Supplementary Note: Stepwise substitutions in a nanobody directed at a DUF2642 domain-containing protein from Bacillus

Target, DUF2642 domain-containing protein: MSNEQVNLFSIIDAYVYQSFSSIIGEMVVVQTTQGSLRGVLKTVMPDHLVVEISNRPFYIRTTEVVWVSPE
Starting nanobody: DVQLVESGGGSVQAGGSLRLSCAASGKTSSIFAMGWFRQAPGKEREGVAAGLTSSGTTYYADSVKGRFTVSLDNAENTVYLQMNSLKPEDTALYYCAATSAIPVPRYIFANYQYWGQGTQVTVSS

Structure prediction before any mutation:
Amino acid sequence: MSNEQVNLFSIIDAYVYQSFSSIIGEMVVVQTTQGSLRGVLKTVMPDHLVVEISNRPFYIRTTEVVWVSPE
Amino acid sequence: DVQLVESGGGSVQAGGSLRLSCAASGKTSSIFAMGWFRQAPGKEREGVAAGLTSSGTTYYADSVKGRFTVSLDNAENTVYLQMNSLKPEDTALYYCAATSAIPVPRYIFANYQYWGQGTQVTVSS
């Protein structure tokens, strides 16, 4: 499998990527298409976010993200 | 706290133009998007146009693309809606709104926390 799937399939635009990155380390609510979760935003990648809830990482595909709000 | 005050509504004949303005005050540095929504009698409120505060990128409902233009003046914390080629179907109460959430563009109209009082736009045939 080539890296084309990883490199080509970031559907998060540059502004949203930069905006999410600016709140790394903050407590956030992430609304997804399947529900919401609340935790510390640890990682922002083009294809996923990592939110830490009670010291556990939750990996969320950016395609499933509706919005992220700092608390 | 953010307060939003709309102006510029009114009555116009079909084919005409109106320009709406919305001034934001208060803790505006936390706002990631501002935009316009509308609600016609008996219908659900719908998003019309919105802009991202840092990049200035704009997004439109399909029903208004090519006719409406949203613009942001970050220095004045003001968002504008230029409405051209107005149709009777555009008749609605228009609301300015702002959000401290960061929406993904596909969901640009989701989760707005701050709302103005609304300004009426009436388009007669």

Every structure here is a model and every statement about binding is a computed prediction, not a measurement. Residues are numbered sequentially along each chain as shown, not by an antibody scheme.

1. Step 1 combines A101V and P105K, both in CDR3 of the binder. In the starting design, which serves as the first baseline, A101 lies against W67 and S69 of the target, and P105 rests on V16. The double variant is much less likely to bind, by the model, and the baseline stands. No trustworthy placement of the variant emerges, so its new contacts cannot be read. A likely burden is the charge that K105 would bring to a spot where proline met nonpolar V16, though V101 may contribute too.

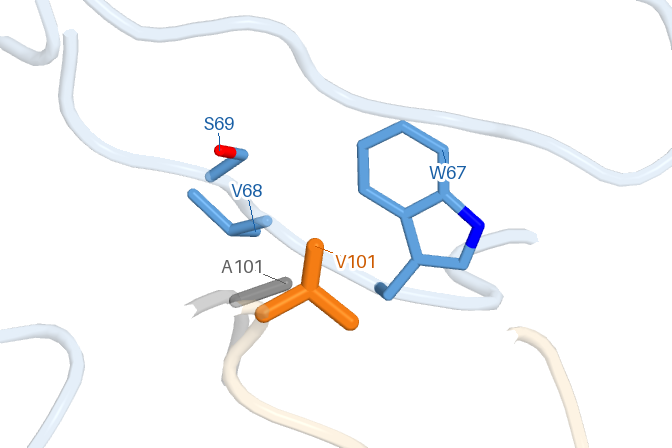
Close-up of A101V near target residues W67, V68 and S69, with the old side chain in gray, the new one in orange and the target in blue. Dashes in these pictures mark polar contacts in a single prediction; a bond that most other predictions lack is treated as absent in the text.

2. Step 2 makes three CDR3 substitutions: I102T, A110M and N111W. In the baseline, the side chain of I102 sits among S19, F20 and I23 of the target, while the backbones of I102 and V68 share a hydrogen bond. N111 touches W67, and A110 has no lasting contact. Predicted affinity decreases sharply, and the baseline is kept. The variant has no reliable modelled pose. Threonine is smaller and more polar than isoleucine, so it probably fills the nonpolar site less well, but the three changes cannot be separated.

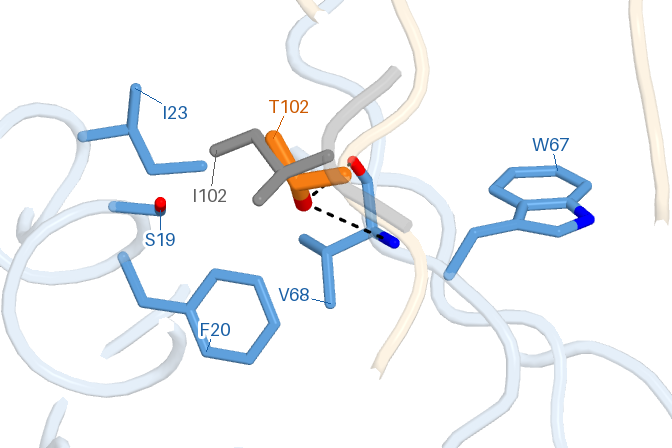
Close-up of I102T near target residues S19, F20, I23, W67 and V68.

3. Step 3 pairs T53M in CDR2 with P105N in CDR3. T53 makes no steady contact with the target; P105 leans on V16. The pair is neither a better nor a poorer predicted binder than the baseline, to any meaningful degree, and is not carried forward. M53 still finds no partner, while N105 moves its contact from V16 to D13. Nearby, V104 gains I12 and F20, and I102 loses I23. These gains and losses may roughly cancel.

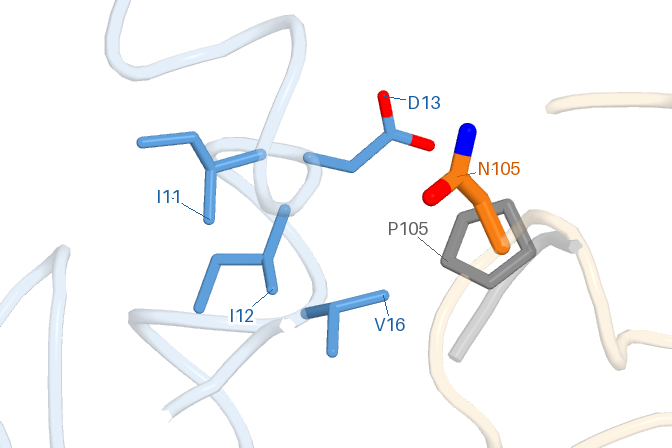
Close-up of P105N near target residues I11, I12, D13 and V16.

4. Step 4 introduces two acidic residues in CDR3, A101E and N111D. The residues they replace both touch W67, and A101 also reaches S69. In silico, the variant underperforms the baseline by a wide margin, so the starting design remains the reference. Its pose is too uncertain to assign contacts. Both substitutions add negative charge to a site that already includes the target's acidic D13, and this is a plausible reason for the loss; which of the two matters more is unknown.

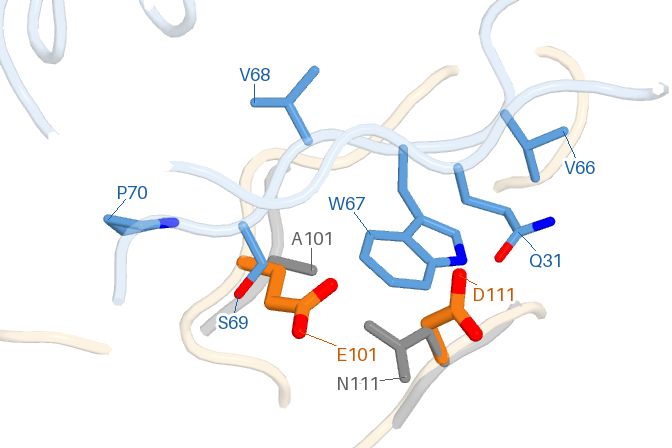
Close-up of A101E and N111D, laid onto the earlier design's pose, near target residues Q31, V66, W67, V68, S69 and P70.

5. Step 5 tests P103L together with Y107N, again in CDR3. P103 makes only light contact with V16, V66 and W67, whereas Y107 lies firmly against V66. Predicted binding is far weaker, and neither change is retained. Here too the model offers no dependable arrangement. Asparagine is smaller and more polar than tyrosine and lacks its ring, so it probably offers less to the nonpolar V66. The part played by L103 remains open.

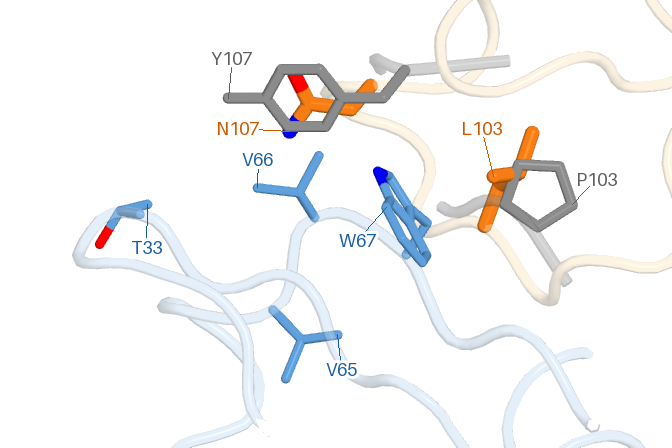
Close-up of Y107N and P103L near target residues T33, V65, V66 and W67.

6. Step 6 is a single substitution, F32E, in CDR1. F32 grazes Y15 on the target. The variant is less likely to bind, by the model, and the baseline does not move. No confident contacts can be assigned to E32. Because the change stands alone, the predicted loss belongs to it: glutamate replaces an aromatic ring with a negative charge, which is probably a poor match for the ring of Y15.

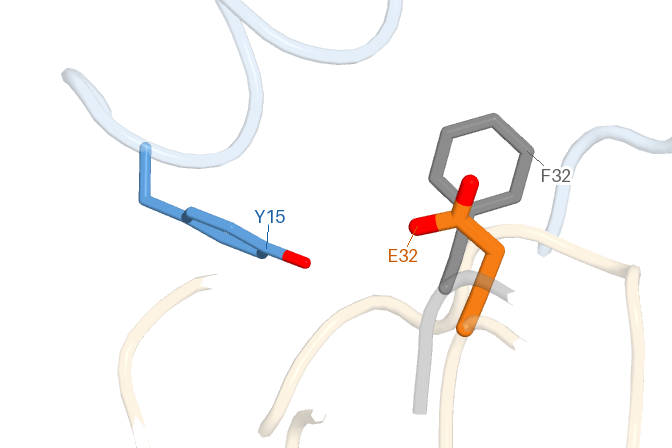
Close-up of F32E near target residue Y15.

7. Step 7 returns to position 32 with F32Y and adds S100K in CDR3. F32 grazes Y15, and S100 lightly meets S69 and P70. The pair is a far better predicted binder than the baseline and replaces it, so Y32 and K100 are carried forward. Y32 now brushes S22 and I23, while K100 keeps the same light contacts as the serine. Such modest shifts do not explain so large a gain, and the two substitutions cannot be credited separately.

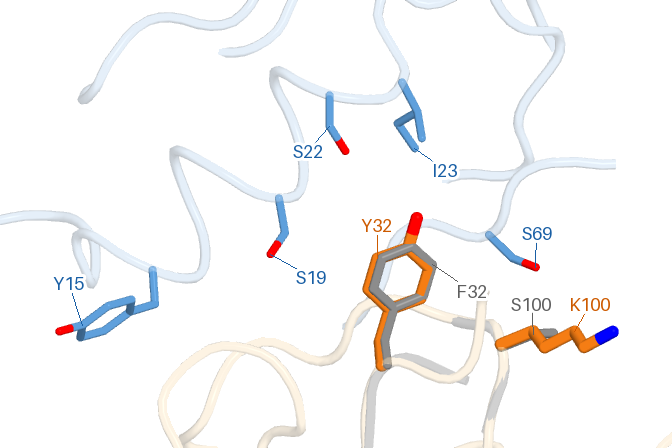
Close-up of F32Y and S100K near target residues Y15, S19, S22, I23 and S69.

8. Step 8 applies Y32N and Y107H to the new baseline. Y32 brushes S22 and I23; Y107 contacts V66. Predicted affinity drops steeply, and both tyrosines stay. N32 makes a light contact with Y15, H107 still meets V66, and the side chain of R106 gains a hydrogen bond to the backbone of T63. The surviving and added contacts do not account for the fall. The loss of the aromatic ring at position 32 may contribute.

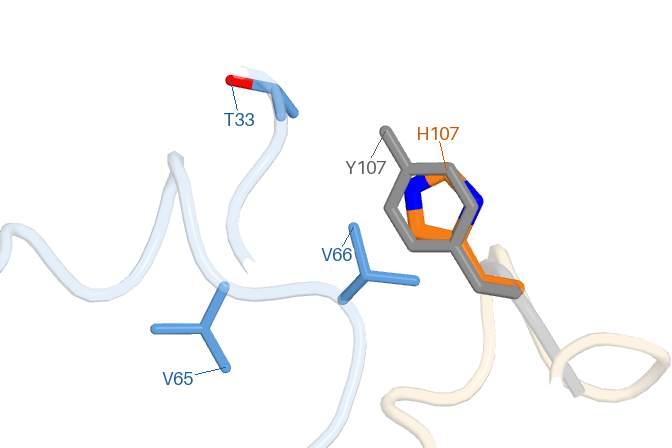
Close-up of Y107H near target residues T33, V65 and V66.

9. Step 9 places two tyrosines in CDR3 through A101Y and P103Y. A101 contacts W67 and S69, and P103 only skims V16, V66 and W67. The variant is a poorer predicted binder, so the baseline holds. Y101 keeps its predecessor's contacts, and Y103 settles against V66 and W67. V104 gains F20, and Y107 gains T33 plus a side-chain hydrogen bond to the backbone of T63. In exchange, I102 loses I23 and N111 loses W67. The bulk of the two rings may be what disturbs these neighbors.

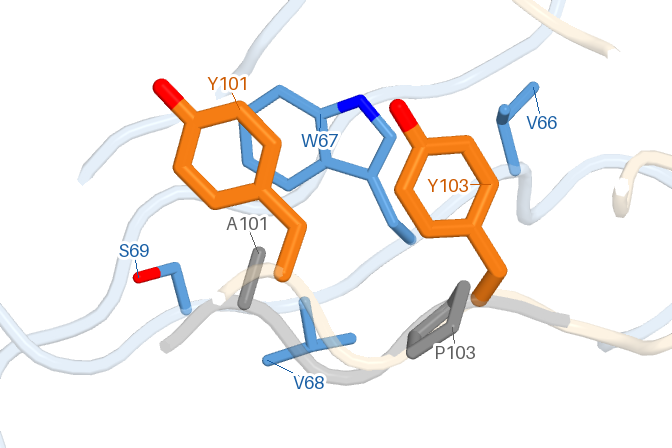
Close-up of A101Y and P103Y near target residues V66, W67, V68 and S69.

10. Step 10 joins Y59F in CDR2 to A101G in CDR3. Y59 lightly meets D13; A101 sits on W67 and S69. The model sees essentially no difference in binding, and the baseline is left as it is. F59 has no steady contact, and G101 touches W67, V68 and S69 only lightly. The backbone of K100 gains a hydrogen bond to S69, V104 gains F20 and Y107 gains T33, while I102 loses I23 and N111 loses W67. Offsetting gains and losses would fit this result.

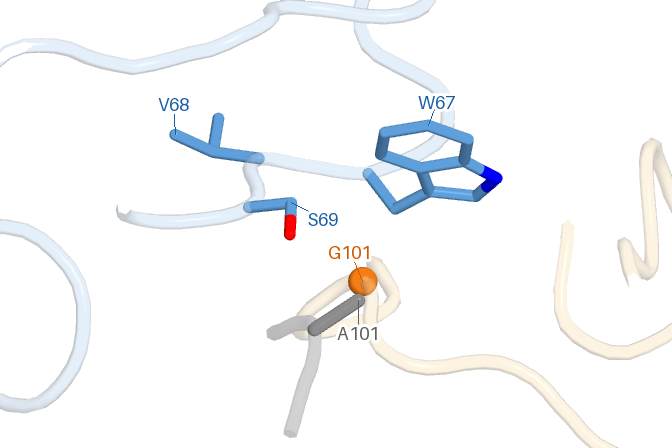
Close-up of A101G near target residues W67, V68 and S69.

11. Step 11 combines T57R in CDR2 with A101R and P103I in CDR3. T57 has no lasting contact, A101 meets W67 and S69, and P103 makes light contact with V16, V66 and W67. This triple variant outperforms the baseline in silico, and all three substitutions are carried forward. R57 now lies against Y15, R101 keeps W67 and S69, I103 rests on W67, and N111 gains a hydrogen bond to W67. The larger side chains probably offer more contact surface, but the gain belongs to the set.

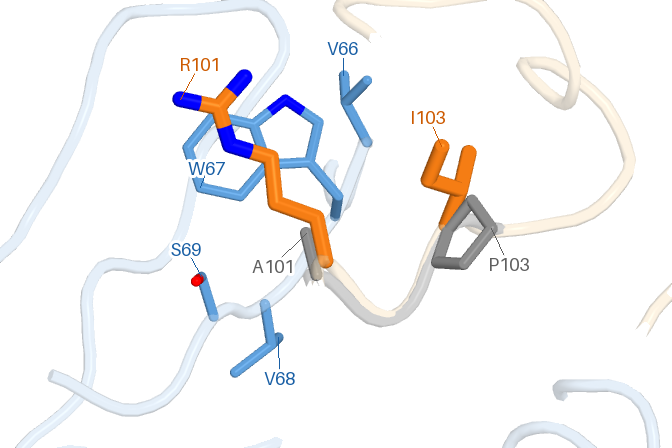
Close-up of A101R and P103I near target residues V66, W67, V68 and S69.

12. Step 12 tries R57G and Y107L. R57 contacts Y15, and Y107 contacts V66. The outcome is a much weaker predicted interaction, and the baseline is unchanged. G57 only grazes Y15, and L107 has no steady partner. R106 forms a salt bridge with D13, yet R101 loses S69, P105 loses V16, and N111 loses its hydrogen bond to W67. Glycine has no side chain to replace arginine's reach, and leucine lacks tyrosine's ring; either could underlie the loss.

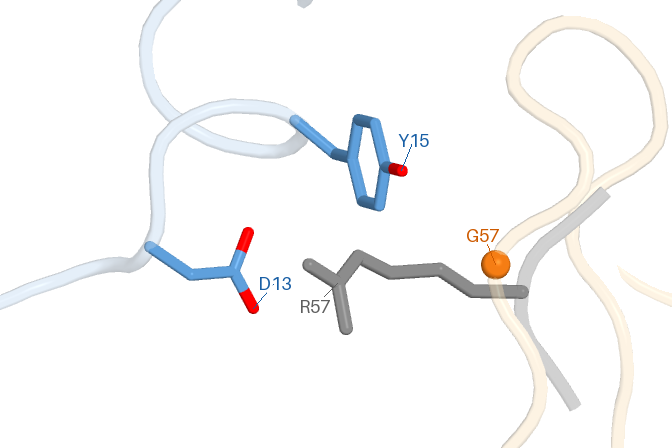
Close-up of R57G near target residues D13 and Y15.

13. Step 13 is the single CDR3 substitution A110S. A110 lightly touches V66. With serine in its place, the design is more likely to bind, by the model, and becomes the new baseline. S110 itself makes no steady contact with the target. The improvement can be assigned to this substitution because nothing else changes, but the contacts do not show how it arises.

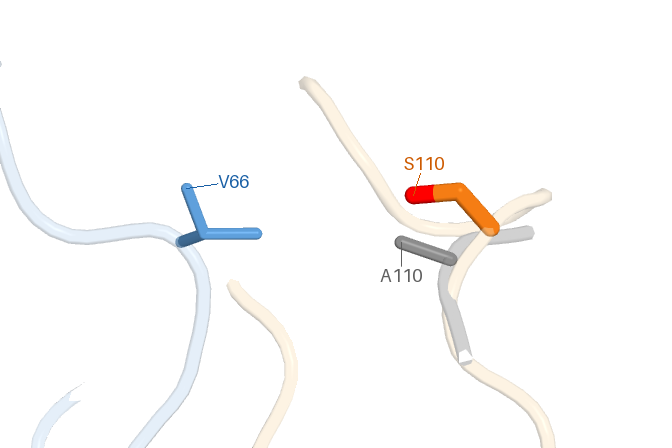
Close-up of A110S near target residue V66.

14. Step 14 replaces both recently introduced arginines, through R57K and R101P. R57 lies against Y15 and R101 against W67. The variant falls far below the baseline in predicted binding, and both arginines remain. K57 still contacts Y15, and P101 contacts W67 and S69, so the contacts alone do not explain the drop. Proline removes a positive charge and stiffens the chain, which may hurt here, although K57 could share the blame.

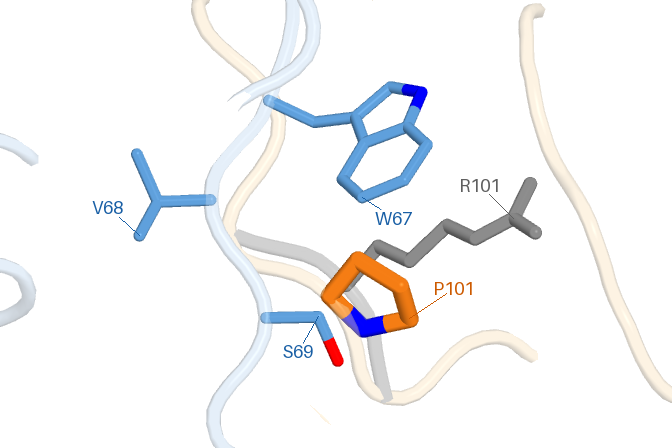
Close-up of R101P near target residues W67, V68 and S69.

15. Step 15 alters CDR2 with L52I and S54G. In the current baseline, neither L52 nor S54 has a steady contact with the target. Predicted affinity increases, and the two substitutions enter the baseline together. I52 now rests on Y15, and G54 touches it lightly. Nonpolar contact between I52 and the tyrosine ring is a reasonable source of the gain, but the share due to G54 is not isolated.

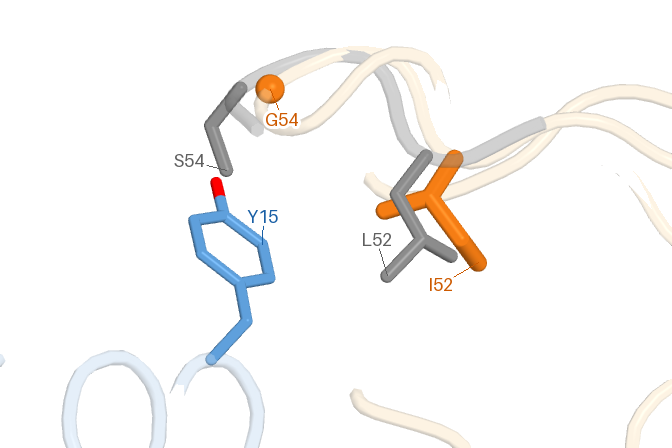
Close-up of L52I and S54G near target residue Y15.

16. Step 16 revisits position 54 alone, with G54M. G54 lightly touches Y15. The substitution makes the design a poorer predicted binder, and glycine is retained. M54 finds no steady contact, and Y32 and I52 both lose Y15, while R57 gains it. Methionine is much bulkier than glycine and may crowd the neighbors that otherwise reach this tyrosine.

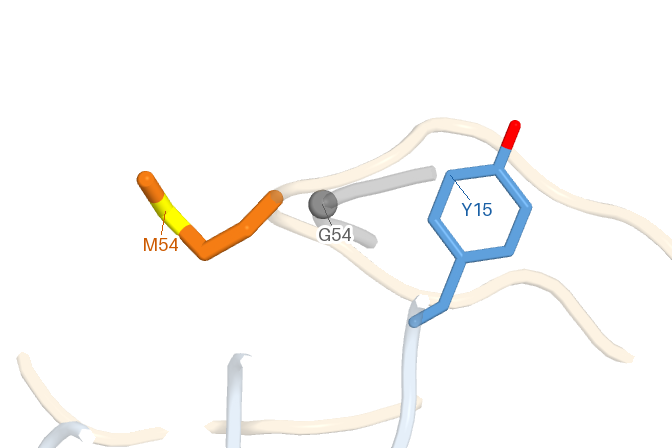
Close-up of G54M near target residue Y15.

17. Step 17 changes three loops at once: Y32I in CDR1, R57F in CDR2 and R101H in CDR3. Y32 contacts Y15, R57 forms a salt bridge with D13, and R101 lies on W67 and S69. Predicted binding is far weaker, and none of the three is adopted. I32 only skims Y15, F57 has no steady contact, and P105 loses D13. H101 keeps W67 and S69 and adds a hydrogen bond to S69. Uncharged phenylalanine cannot form the salt bridge to D13, a probable part of the loss.

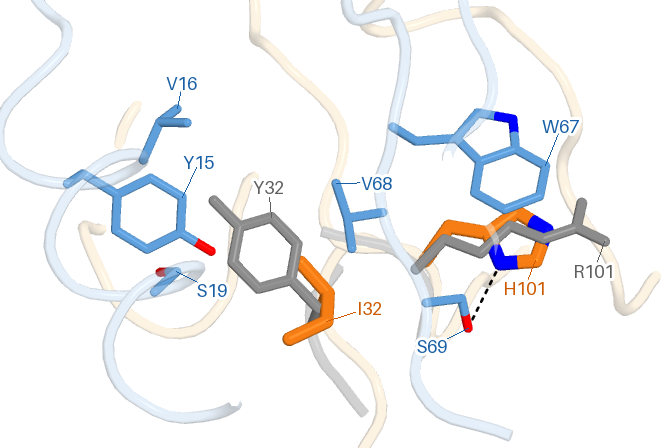
Close-up of R101H and Y32I near target residues Y15, V16, S19, W67, V68 and S69.

The best design overall is therefore the baseline set at step 15. It carries F32Y, L52I, S54G, T57R, S100K, A101R, P103I and A110S, and is predicted to be far more likely to bind than the starting nanobody.

Final nanobody: DVQLVESGGGSVQAGGSLRLSCAASGKTSSIYAMGWFRQAPGKEREGVAAGITGSGRTYYADSVKGRFTVSLDNAENTVYLQMNSLKPEDTALYYCAATKRIIVPRYIFSNYQYWGQGTQVTVSS

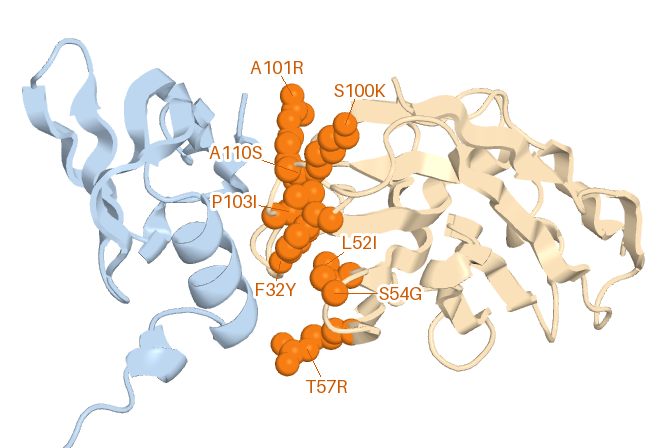
The whole final complex, with the target in pale blue, the binder in pale orange, and the side chains that differ from the start as orange spheres.

What the predictions favor for this target is a CDR3 laid along the V65 to S69 strand, supported by CDR1 and CDR2 around Y15 and D13. In CDR3, the backbones of I102 and V104 hydrogen-bond with V68 and V66. The I102 side chain suits the pocket of S19 and F20; threonine there appears only in a failing combination. Y107 meets V66, and asparagine, histidine and leucine all accompany large predicted losses, though never alone. N111 serves W67, and tryptophan or aspartate does poorly in combination.

At position 101, arginine belongs to the best design, glycine is tolerated, and valine, glutamate, tyrosine, proline and histidine all appear in weaker variants. At 103, isoleucine against W67 is favored over leucine or tyrosine, again only within combinations. P105 touches D13 and V16; asparagine seems tolerable there, while lysine arrives with a large loss.

Around Y15, the model favors an aromatic residue at 32, ideally tyrosine, and isoleucine at 52. Position 54 should stay small, since methionine alone weakens predicted binding. Arginine at 57 can pair with D13; glycine, lysine and phenylalanine all come with large losses, so positive charge alone may not suffice. Serine at 110 helps by itself, for reasons the contacts leave open. The clearest thing to avoid is acidic side chains facing this site: glutamate at 32 is unfavorable alone, and the acidic pair at 101 and 111 is much worse.